# Shaping a nanobody against a bacterial YlxP-like protein

The target is a bacterial YlxP-like protein, and the starting design is a 118-residue nanobody with no reliably predicted way of sitting on it. All structures and binding outcomes here are computed rather than measured.

Target sequence: MIVSAEIDGMIHGAQSLKEKRAVLRRVQSRIQNEFNVSVSEIDHQNLWQRTKIGVVTISYDYKKAEQTIQKVLHFIDSFPGFERMDTFLERL

Starting nanobody: QVQLQESGGGLVQPGGSLRLSCAASGSISSFLQIGWYRQVPGKERELVATIESDGYTYFADSARGRFTISRGNAKNTVYLQMNNLKPEDTAVYYCWSQSDEDGDTGTWGQGTQVTVSS

A model of the two together, with the target as the first chain:
Amino acid sequence: MIVSAEIDGMIHGAQSLKEKRAVLRRVQSRIQNEFNVSVSEIDHQNLWQRTKIGVVTISYDYKKAEQTIQKVLHFIDSFPGFERMDTFLERL
Amino acid sequence: QVQLQESGGGLVQPGGSLRLSCAASGSISSFLQIGWYRQVPGKERELVATIESDGYTYFADSARGRFTISRGNAKNTVYLQMNNLKPEDTAVYYCWSQSDEDGDTGTWGQGTQVTVSS
């Protein structure tokens, strides 16, 4: 069972693409180390503050997969310098 | 070379309003985004608001609900409408832009002073 999330975010402290990418690398690395998920920036790669992150996980049922995604979202909400905006979850 | 000129700063009383303008001159026809930062002396620049070429807008928590951002009809001008101003809004406000030709650093205006005091 696969669940995905598309996460709109703002890196409001970034004043360059280099600074945005540094924050994104930290966010992605922390997510990959703490959760069994795949994560990537899927849009807005050329903007300093705006990003869209895709996260996907697999489990034995949809409820378990969604719980993993919710833990990832909670972690993102606590990450300094990253503000989560709209989030769209989908069962695949 | 793109140049940005801010205008509309000044002295206002608490609860008052100001409209800041940012005009691009010598610019290419498209920007990825344009926005406003502000700076209090001795502190880092703080993002206030942005507007992207597709009309997407973002506001910092300190500005949300009180400020609006818009583009002029010619798309070379961006406005920041600041309502219900507070003493903590006192700062130098900088217009800033990113375009395909600006590389990693973008373009900054010279700044306009906004002072909110009785």
């Amino acid at each position: 069972m696969i669940v995905s999330a598309e996460i709109d975010g703002m890196i409001h402290g970034a004043q360059s693409l280099k600074e945005k990418r540094a924050v994104l690398r930290r966010v992605q690395s922390r997510i990959q180390n703490e959760f069994n998920v795949s994560v990537s920036e899927i849009d807005h790669q050329n903007l300093w503050q705006r990003t869209k992150i895709g996260v996907v996980t697999i489990s034995y049922d949809y409820k378990k997969a969604e719980q993993t995604i919710q833990k990832v979202l909670h972690f993102i909400d606590s990450f300094p310098g990253f503000e989560r905006m709209d989030t769209f979850l989908e069962r695949l | 070379q793109v140049q940005l000129q801010e205008s509309g700063g000044g002295l206002v009383q608490p609860g008052g309003s100001l409209r800041l303008s940012c005009a691009a001159s010598g610019s290419i026809s498209s920007f990825l985004q344009i926005g406003w930062y502000r700076q209090v002396p001795g502190k880092e620049r703080e993002l206030v608001a942005t507007i992207e070429s597709d009309g997407y807008t973002y506001f910092a928590d300190s500005a949300r609900g009180r400020f609006t951002i818009s583009r002029g009809n010619a798309k070379n001008t961006v406005y920041l409408q600041m309502n219900n101003l507070k003493p903590e809004d006192t700062a130098v406000y900088y217009c800033w832009s990113q375009s395909d030709e600006d590389g990693d650093t973008g373009t900054w205006g010279q700044g306009t002073q906004v002072t909110v005091s009785s």

Residues are numbered sequentially along each chain, not by an antibody scheme. Mutations are always in the nanobody, and each step is built on and compared with the best design so far.

## Step 1: Tyr56→Leu/Tyr58→Leu

This CDR2 pair is predicted to bind worse than the start. Neither design has a dependable pose, so contacts cannot say why.

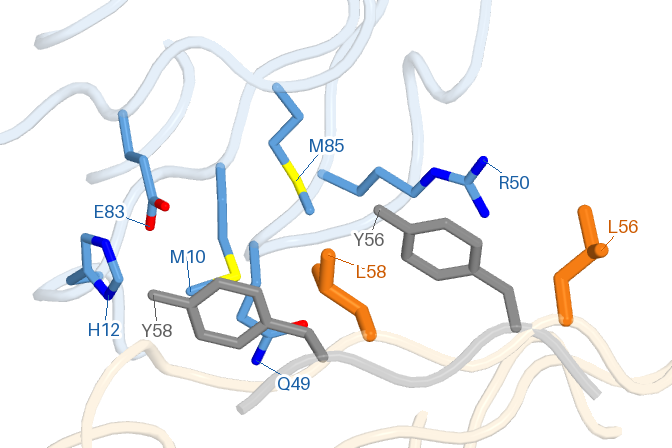
Tyr56→Leu/Tyr58→Leu near target Met10, Arg50 and Glu83, with old side chains gray, new ones orange and target residues blue. Throughout, dashed lines are the polar contacts of just the one model drawn; the text counts only contacts that most of the models share.

## Step 2: Trp96→Tyr/Gln98→Leu/Asp104→Gln/Gly106→Trp

Predicted binding is worse with these CDR3 mutations. The nanobody's placement remains uncertain, leaving the drop unexplained.

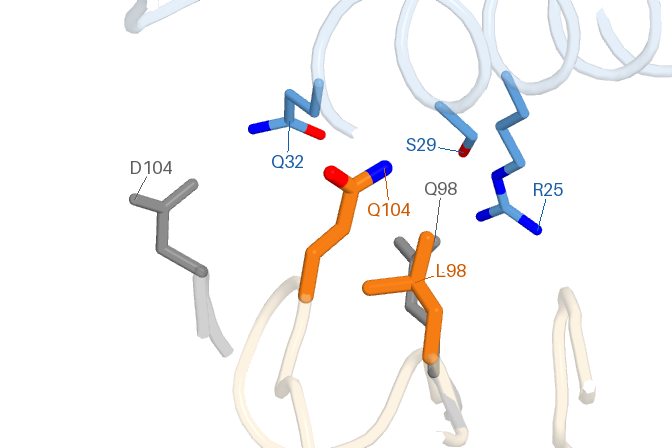
Gln98→Leu/Asp104→Gln near target Arg25, Ser29 and Gln32, with the old binder overlaid on the new pose.

## Step 3: Glu52→Tyr

This CDR2 mutation is predicted to bind much better, and it is kept. A credible pose emerges, with Tyr52 against target Leu47 and Arg50. A broad ring plausibly suits both the leucine and the arginine's long stem.

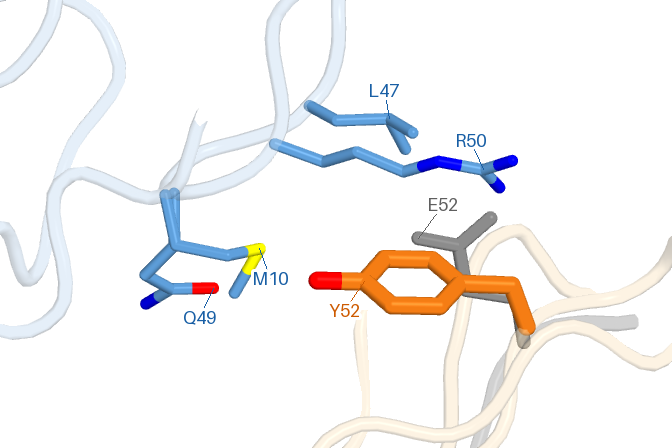
Glu52→Tyr beside target Leu47 and Arg50.

## Step 4: Tyr58→Met

With methionine here in CDR2, the design is expected to bind worse. Tyr58 lies against target Met10, His12 and Met85 and hydrogen-bonds to Glu83. Methionine touches only target Met10 and Arg50 and has no hydroxyl for that bond, which may explain the loss.

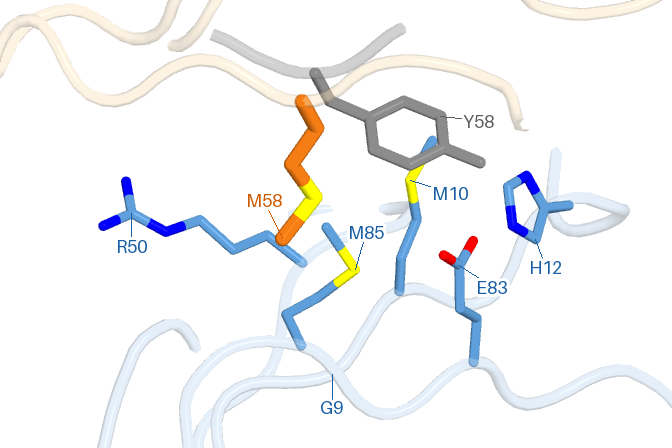
Tyr58→Met near target Met10, His12, Arg50, Glu83 and Met85.

## Step 5: Asp54→Tyr/Tyr58→Arg/Gln98→Met/Gly106→Asn

The prediction is much worse binding. The pose becomes unreliable. Besides Tyr58, the variant gives up Asp54's salt bridge to target Arg50 and Gln98's hydrogen bonds to the backbone of target Asn46 and Trp48. Any of these could matter.

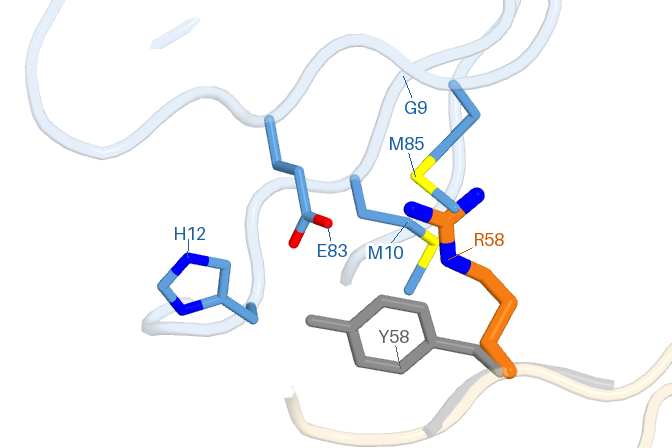
Tyr58→Arg near target Met10, His12 and Glu83, with the variant overlaid on the earlier pose.

## Step 6: Tyr52→Glu/Tyr58→Leu

Together these are predicted to bind much worse. CDR2 loses the rings that rested on target Leu47 and Arg50 and on the Met10 patch, and no clear pose remains.

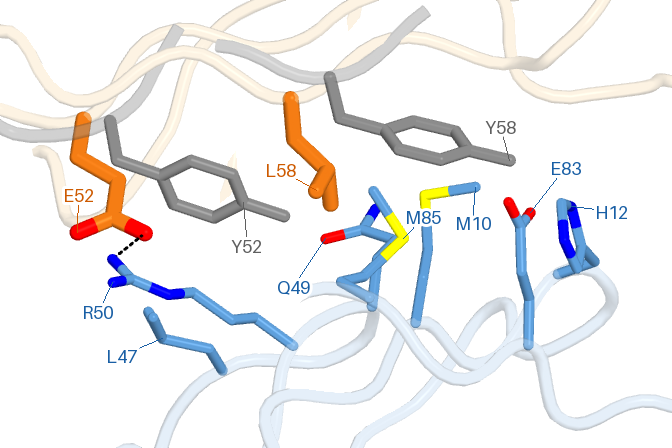
Tyr52→Glu/Tyr58→Leu near target Met10, Leu47, Arg50 and Glu83.

## Step 7: Ser53→Asn/Tyr58→Leu

Modelled binding is much worse for this pair. The placement is again uncertain. Ser53 had no lasting target contact, so suspicion falls on losing Tyr58, though this step cannot separate the two.

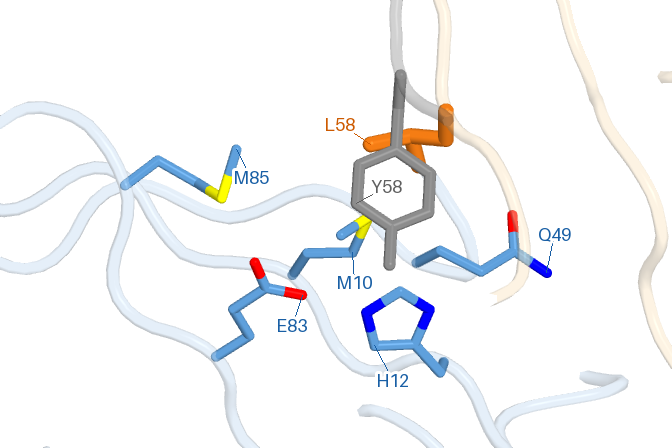
Tyr58→Leu near target Met10, His12, Glu83 and Met85.

## Step 8: Tyr58→Leu

Alone, this mutation is predicted to bind much worse. It is enough to unsettle the pose, suggesting that the interface at this stage depends on Tyr58's packing or its bond to target Glu83.

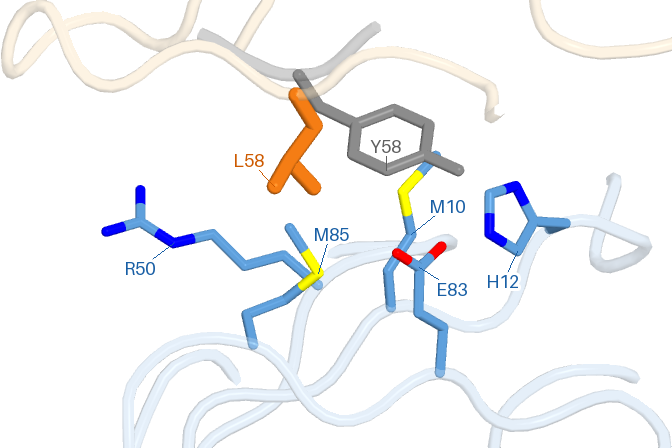
Tyr58→Leu beside target Met10, His12, Arg50 and Glu83.

## Step 9: Gln98→Leu/Thr105→Gly

This CDR3 variant is expected to bind much worse. Its pose cannot be trusted. Thr105 only grazed target Trp48, so the likelier cause is losing Gln98's amide: a leucine side chain cannot hydrogen-bond to the backbone of target Asn46 and Trp48.

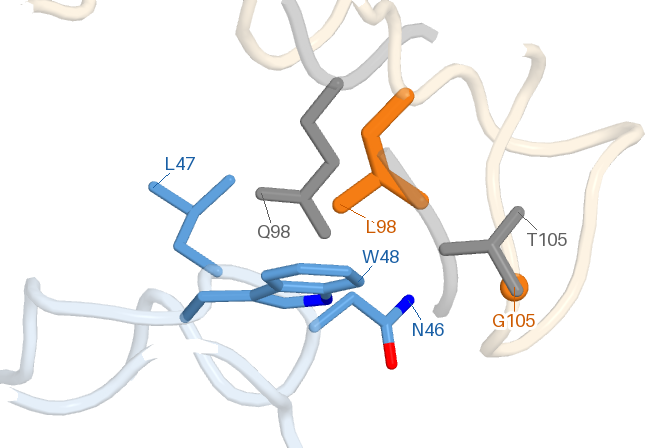
Gln98→Leu/Thr105→Gly near target Asn46, Leu47 and Trp48.

## Step 10: Asp102→Asn/Gly103→Leu

The pair is predicted to bind better, and both carry forward. Neither CDR3 position had a persistent contact before. Leu103 now rests on target Asn46, and its backbone hydrogen-bonds to target Trp48. Asn102 stays out of contact, so leucine is the likelier contributor, though neither is tested alone.

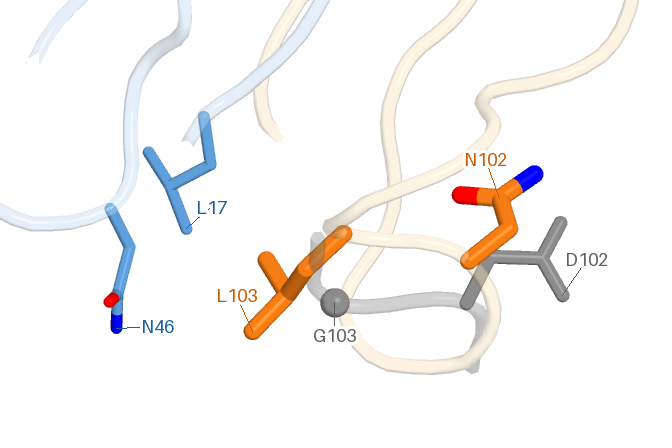
Asp102→Asn/Gly103→Leu near target Leu17 and Asn46.

## Step 11: Tyr58→Leu

On the updated design, leucine is predicted to bind worse. This time the pose holds. Leu58 keeps target Met10 and adds Gln49 and Arg50, while framework Tyr37 meets target Trp48. These gains apparently do not repay losing target Met85 and the Glu83 hydrogen bond.

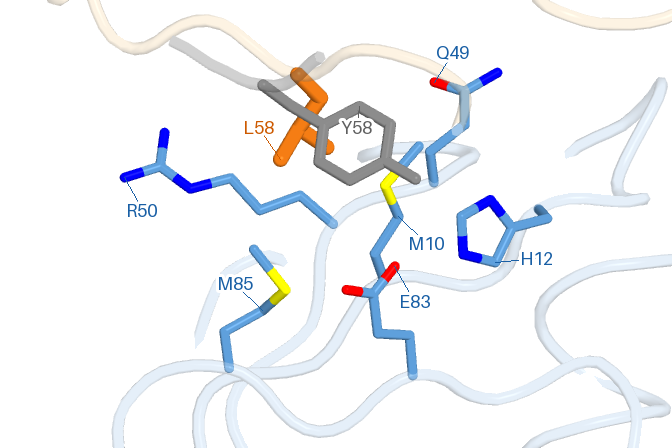
Tyr58→Leu among target Met10, Gln49, Arg50, Glu83 and Met85.

## Step 12: Tyr52→Phe/Tyr58→Leu

Predicted binding is better, making this the best design so far. Leu58 sits as in step 11, and Phe52 covers target Leu47 and Arg50 just as tyrosine did. Only the hydroxyl at 52 separates the two variants, so removing it helps alongside Leu58, for reasons the contacts do not reveal.

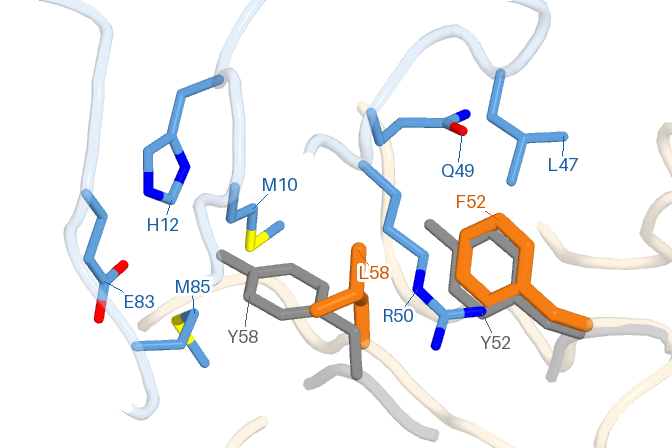
Tyr52→Phe/Tyr58→Leu near target Met10, Leu47, Gln49 and Arg50.

## Step 13: Ser30→Arg/Phe52→Glu

This combination is predicted to bind worse. Glu52 forms a salt bridge with target Arg50 but lacks the ring's packing, while Asp54 and Leu58 both lose touch with that arginine. New contacts, including Asp104's bond to the target Leu17 backbone, seem not to compensate. Position 30 in CDR1 has no regular partner before or after.

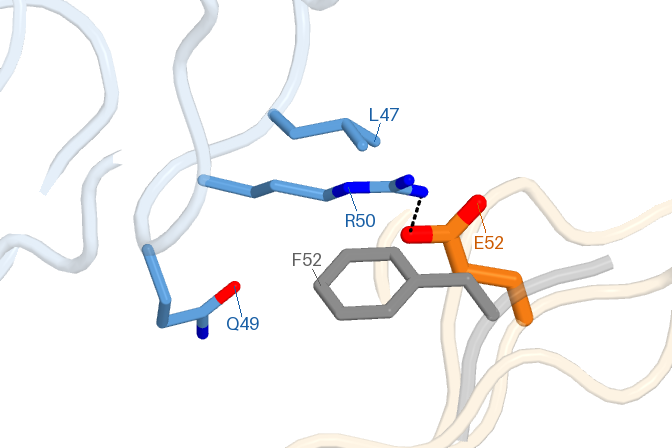
Phe52→Glu beside target Leu47, Gln49 and Arg50.

## Step 14: Ser29→Asp

Predicted binding is about the same, and the mutation is not kept. Neither residue at this CDR1 position engages the target.

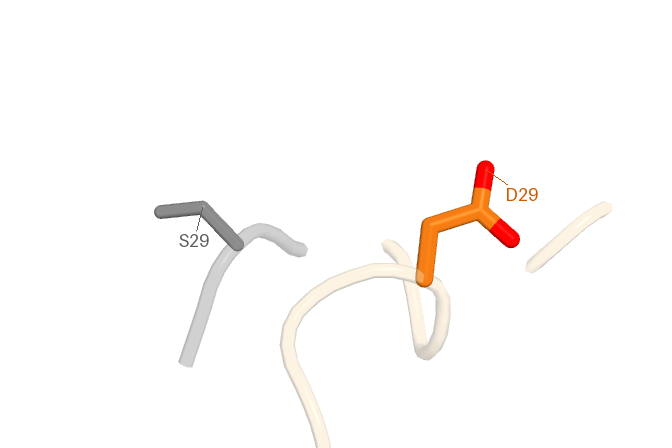
Ser29→Asp, with the old binder overlaid on the new pose and no target residue close enough to draw.

## Step 15: Phe31→Ile/Phe52→Glu/Ser53→Asn/Trp96→Ser

This set is expected to bind better, and all four mutations are kept. Glu52 takes over Asp54's salt bridge to target Arg50 and, unlike in step 13, also preserves the packing on target Leu47 and Arg50.

In CDR3, Trp96 lay against target Trp48 and Gln49, whereas serine just brushes Trp48. Framework Tyr37 and Arg45 now reach target Gln15, perhaps because the smaller residue allows a closer approach. Positions 31 and 53 make no consistent contact, and no single mutation can claim the gain.

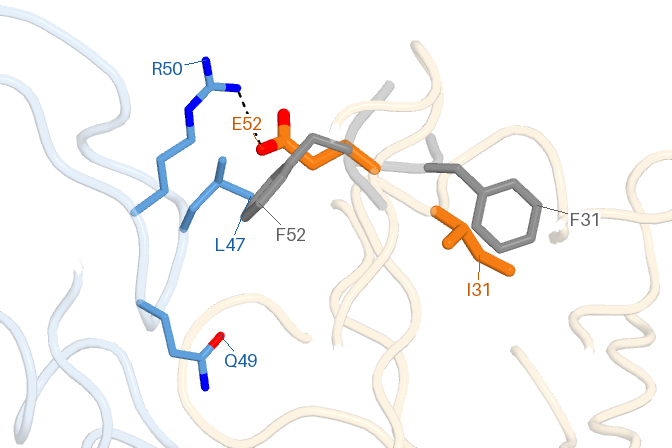
Phe31→Ile/Phe52→Glu, with target Leu47, Gln49 and Arg50.

## Step 16: Leu32→Tyr/Glu52→Lys/Tyr56→Ser/Gly106→Thr

The variant is predicted to bind much worse. No convincing pose survives. Lysine would bring a like charge to target Arg50, serine removes the ring that leaned on it, and tyrosine enlarges a residue touching target Leu47. Each is a plausible cause.

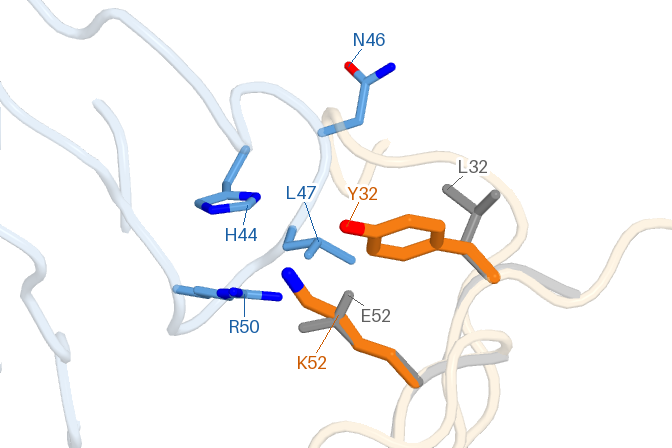
Leu32→Tyr/Glu52→Lys near target Asn46, Leu47 and Arg50, with the variant overlaid on the earlier pose.

## Step 17: Leu32→Ile

Modelled binding is essentially unchanged, so leucine stays in CDR1. Isoleucine keeps target Leu47 and adds Asn46, but Gln33 loses its hydrogen bond to target Gln49 and Gln98 slips off target Leu47. The changes may simply cancel.

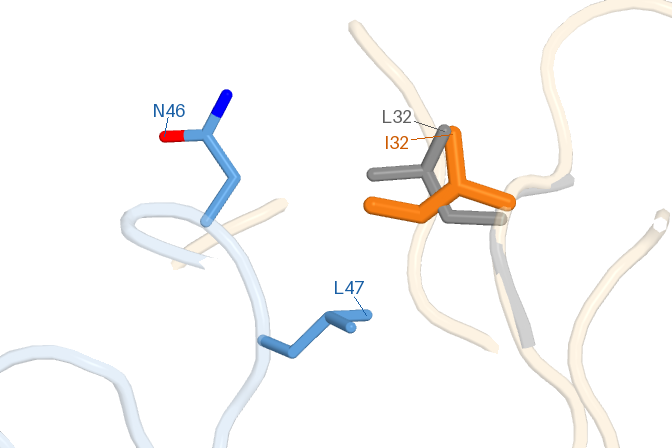
Leu32→Ile beside target Asn46 and Leu47.

## Step 18: Ser96→Tyr

Tyrosine here is predicted to bind much worse. It gains packing on target Trp48 and a hydrogen bond to Gln49, yet Arg45 loses its bonds to target Gln15 and Leu58 leaves target Met85. Earlier designs accommodated Trp96, but bulk here seems to disrupt the arrangement reached in step 15.

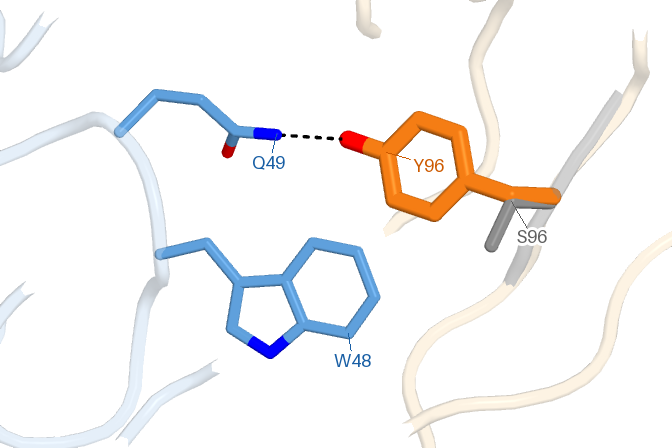
Ser96→Tyr beside target Trp48 and Gln49.

## Step 19: Leu58→Ile/Leu103→Phe

Much worse binding is predicted for this pair. Ile58 keeps target Met10 and Gln49 but misses Arg50 and Met85, perhaps because it branches nearer the backbone. Phe103 retains leucine's contacts and adds target Leu17, while Gln98 loses target Leu47. Either mutation could be responsible.

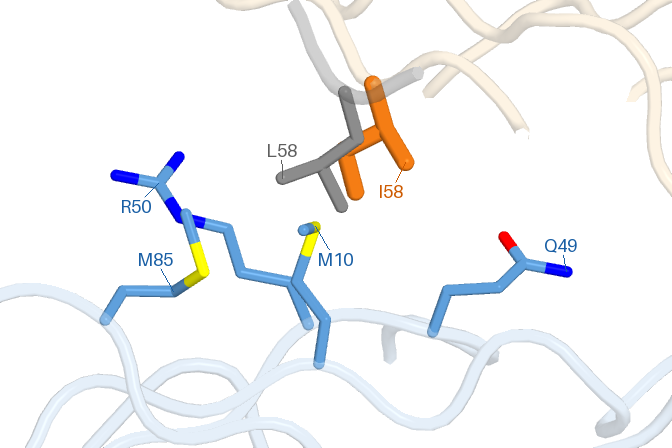
Leu58→Ile near target Met10, Gln49, Arg50 and Met85.

## The resulting design

The best design overall comes from step 15. It has a confidently modelled interface and is predicted to bind much better than the start. It carries Phe31→Ile/Ser53→Asn/Tyr58→Leu/Trp96→Ser/Asp102→Asn/Gly103→Leu, with position 52 back at its original glutamate.

Final nanobody: QVQLQESGGGLVQPGGSLRLSCAASGSISSILQIGWYRQVPGKERELVATIENDGYTLFADSARGRFTISRGNAKNTVYLQMNNLKPEDTAVYYCSSQSDENLDTGTWGQGTQVTVSS

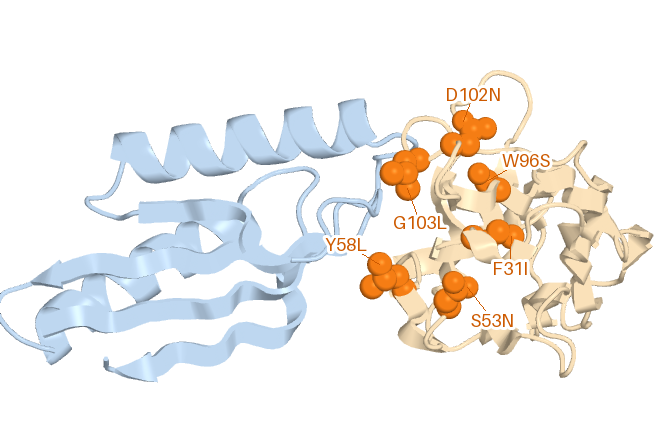
The final complex, with the target pale blue, the binder pale orange and side chains that differ from the start as orange spheres.

## What this target wants

The predictions favor a binder that wraps the target's Asn46–Gln49 loop and neighboring Arg50. Around the loop, that means aliphatic side chains at nanobody positions 32 and 103, glutamines at 33 and 98 for hydrogen bonds, and framework aromatics Tyr37 and Trp108 against target Trp48 and Gln15. Nanobody Arg45 bonds to target Gln15, Asp104 to the backbone of target Leu17 and Lys18, and Arg64 pairs with target Glu83.

In CDR2, the favored residues depend on their surroundings. Position 52 does best when it packs on target Leu47 and Arg50, whether as a ring or as a glutamate that also pairs with the arginine, with Tyr56 alongside. Position 58 needs to cover target Met10: tyrosine serves early, and leucine, also reaching target Arg50 and Met85, serves in the final setting.

The models argue against tyrosine in place of the small Ser96. Less certainly, since these came in combinations, they disfavor a positive charge at 52, isoleucine at 58 and losing the amide at 98. Above all, they favor preserving the wider network, because a new local contact can cost more elsewhere than it brings.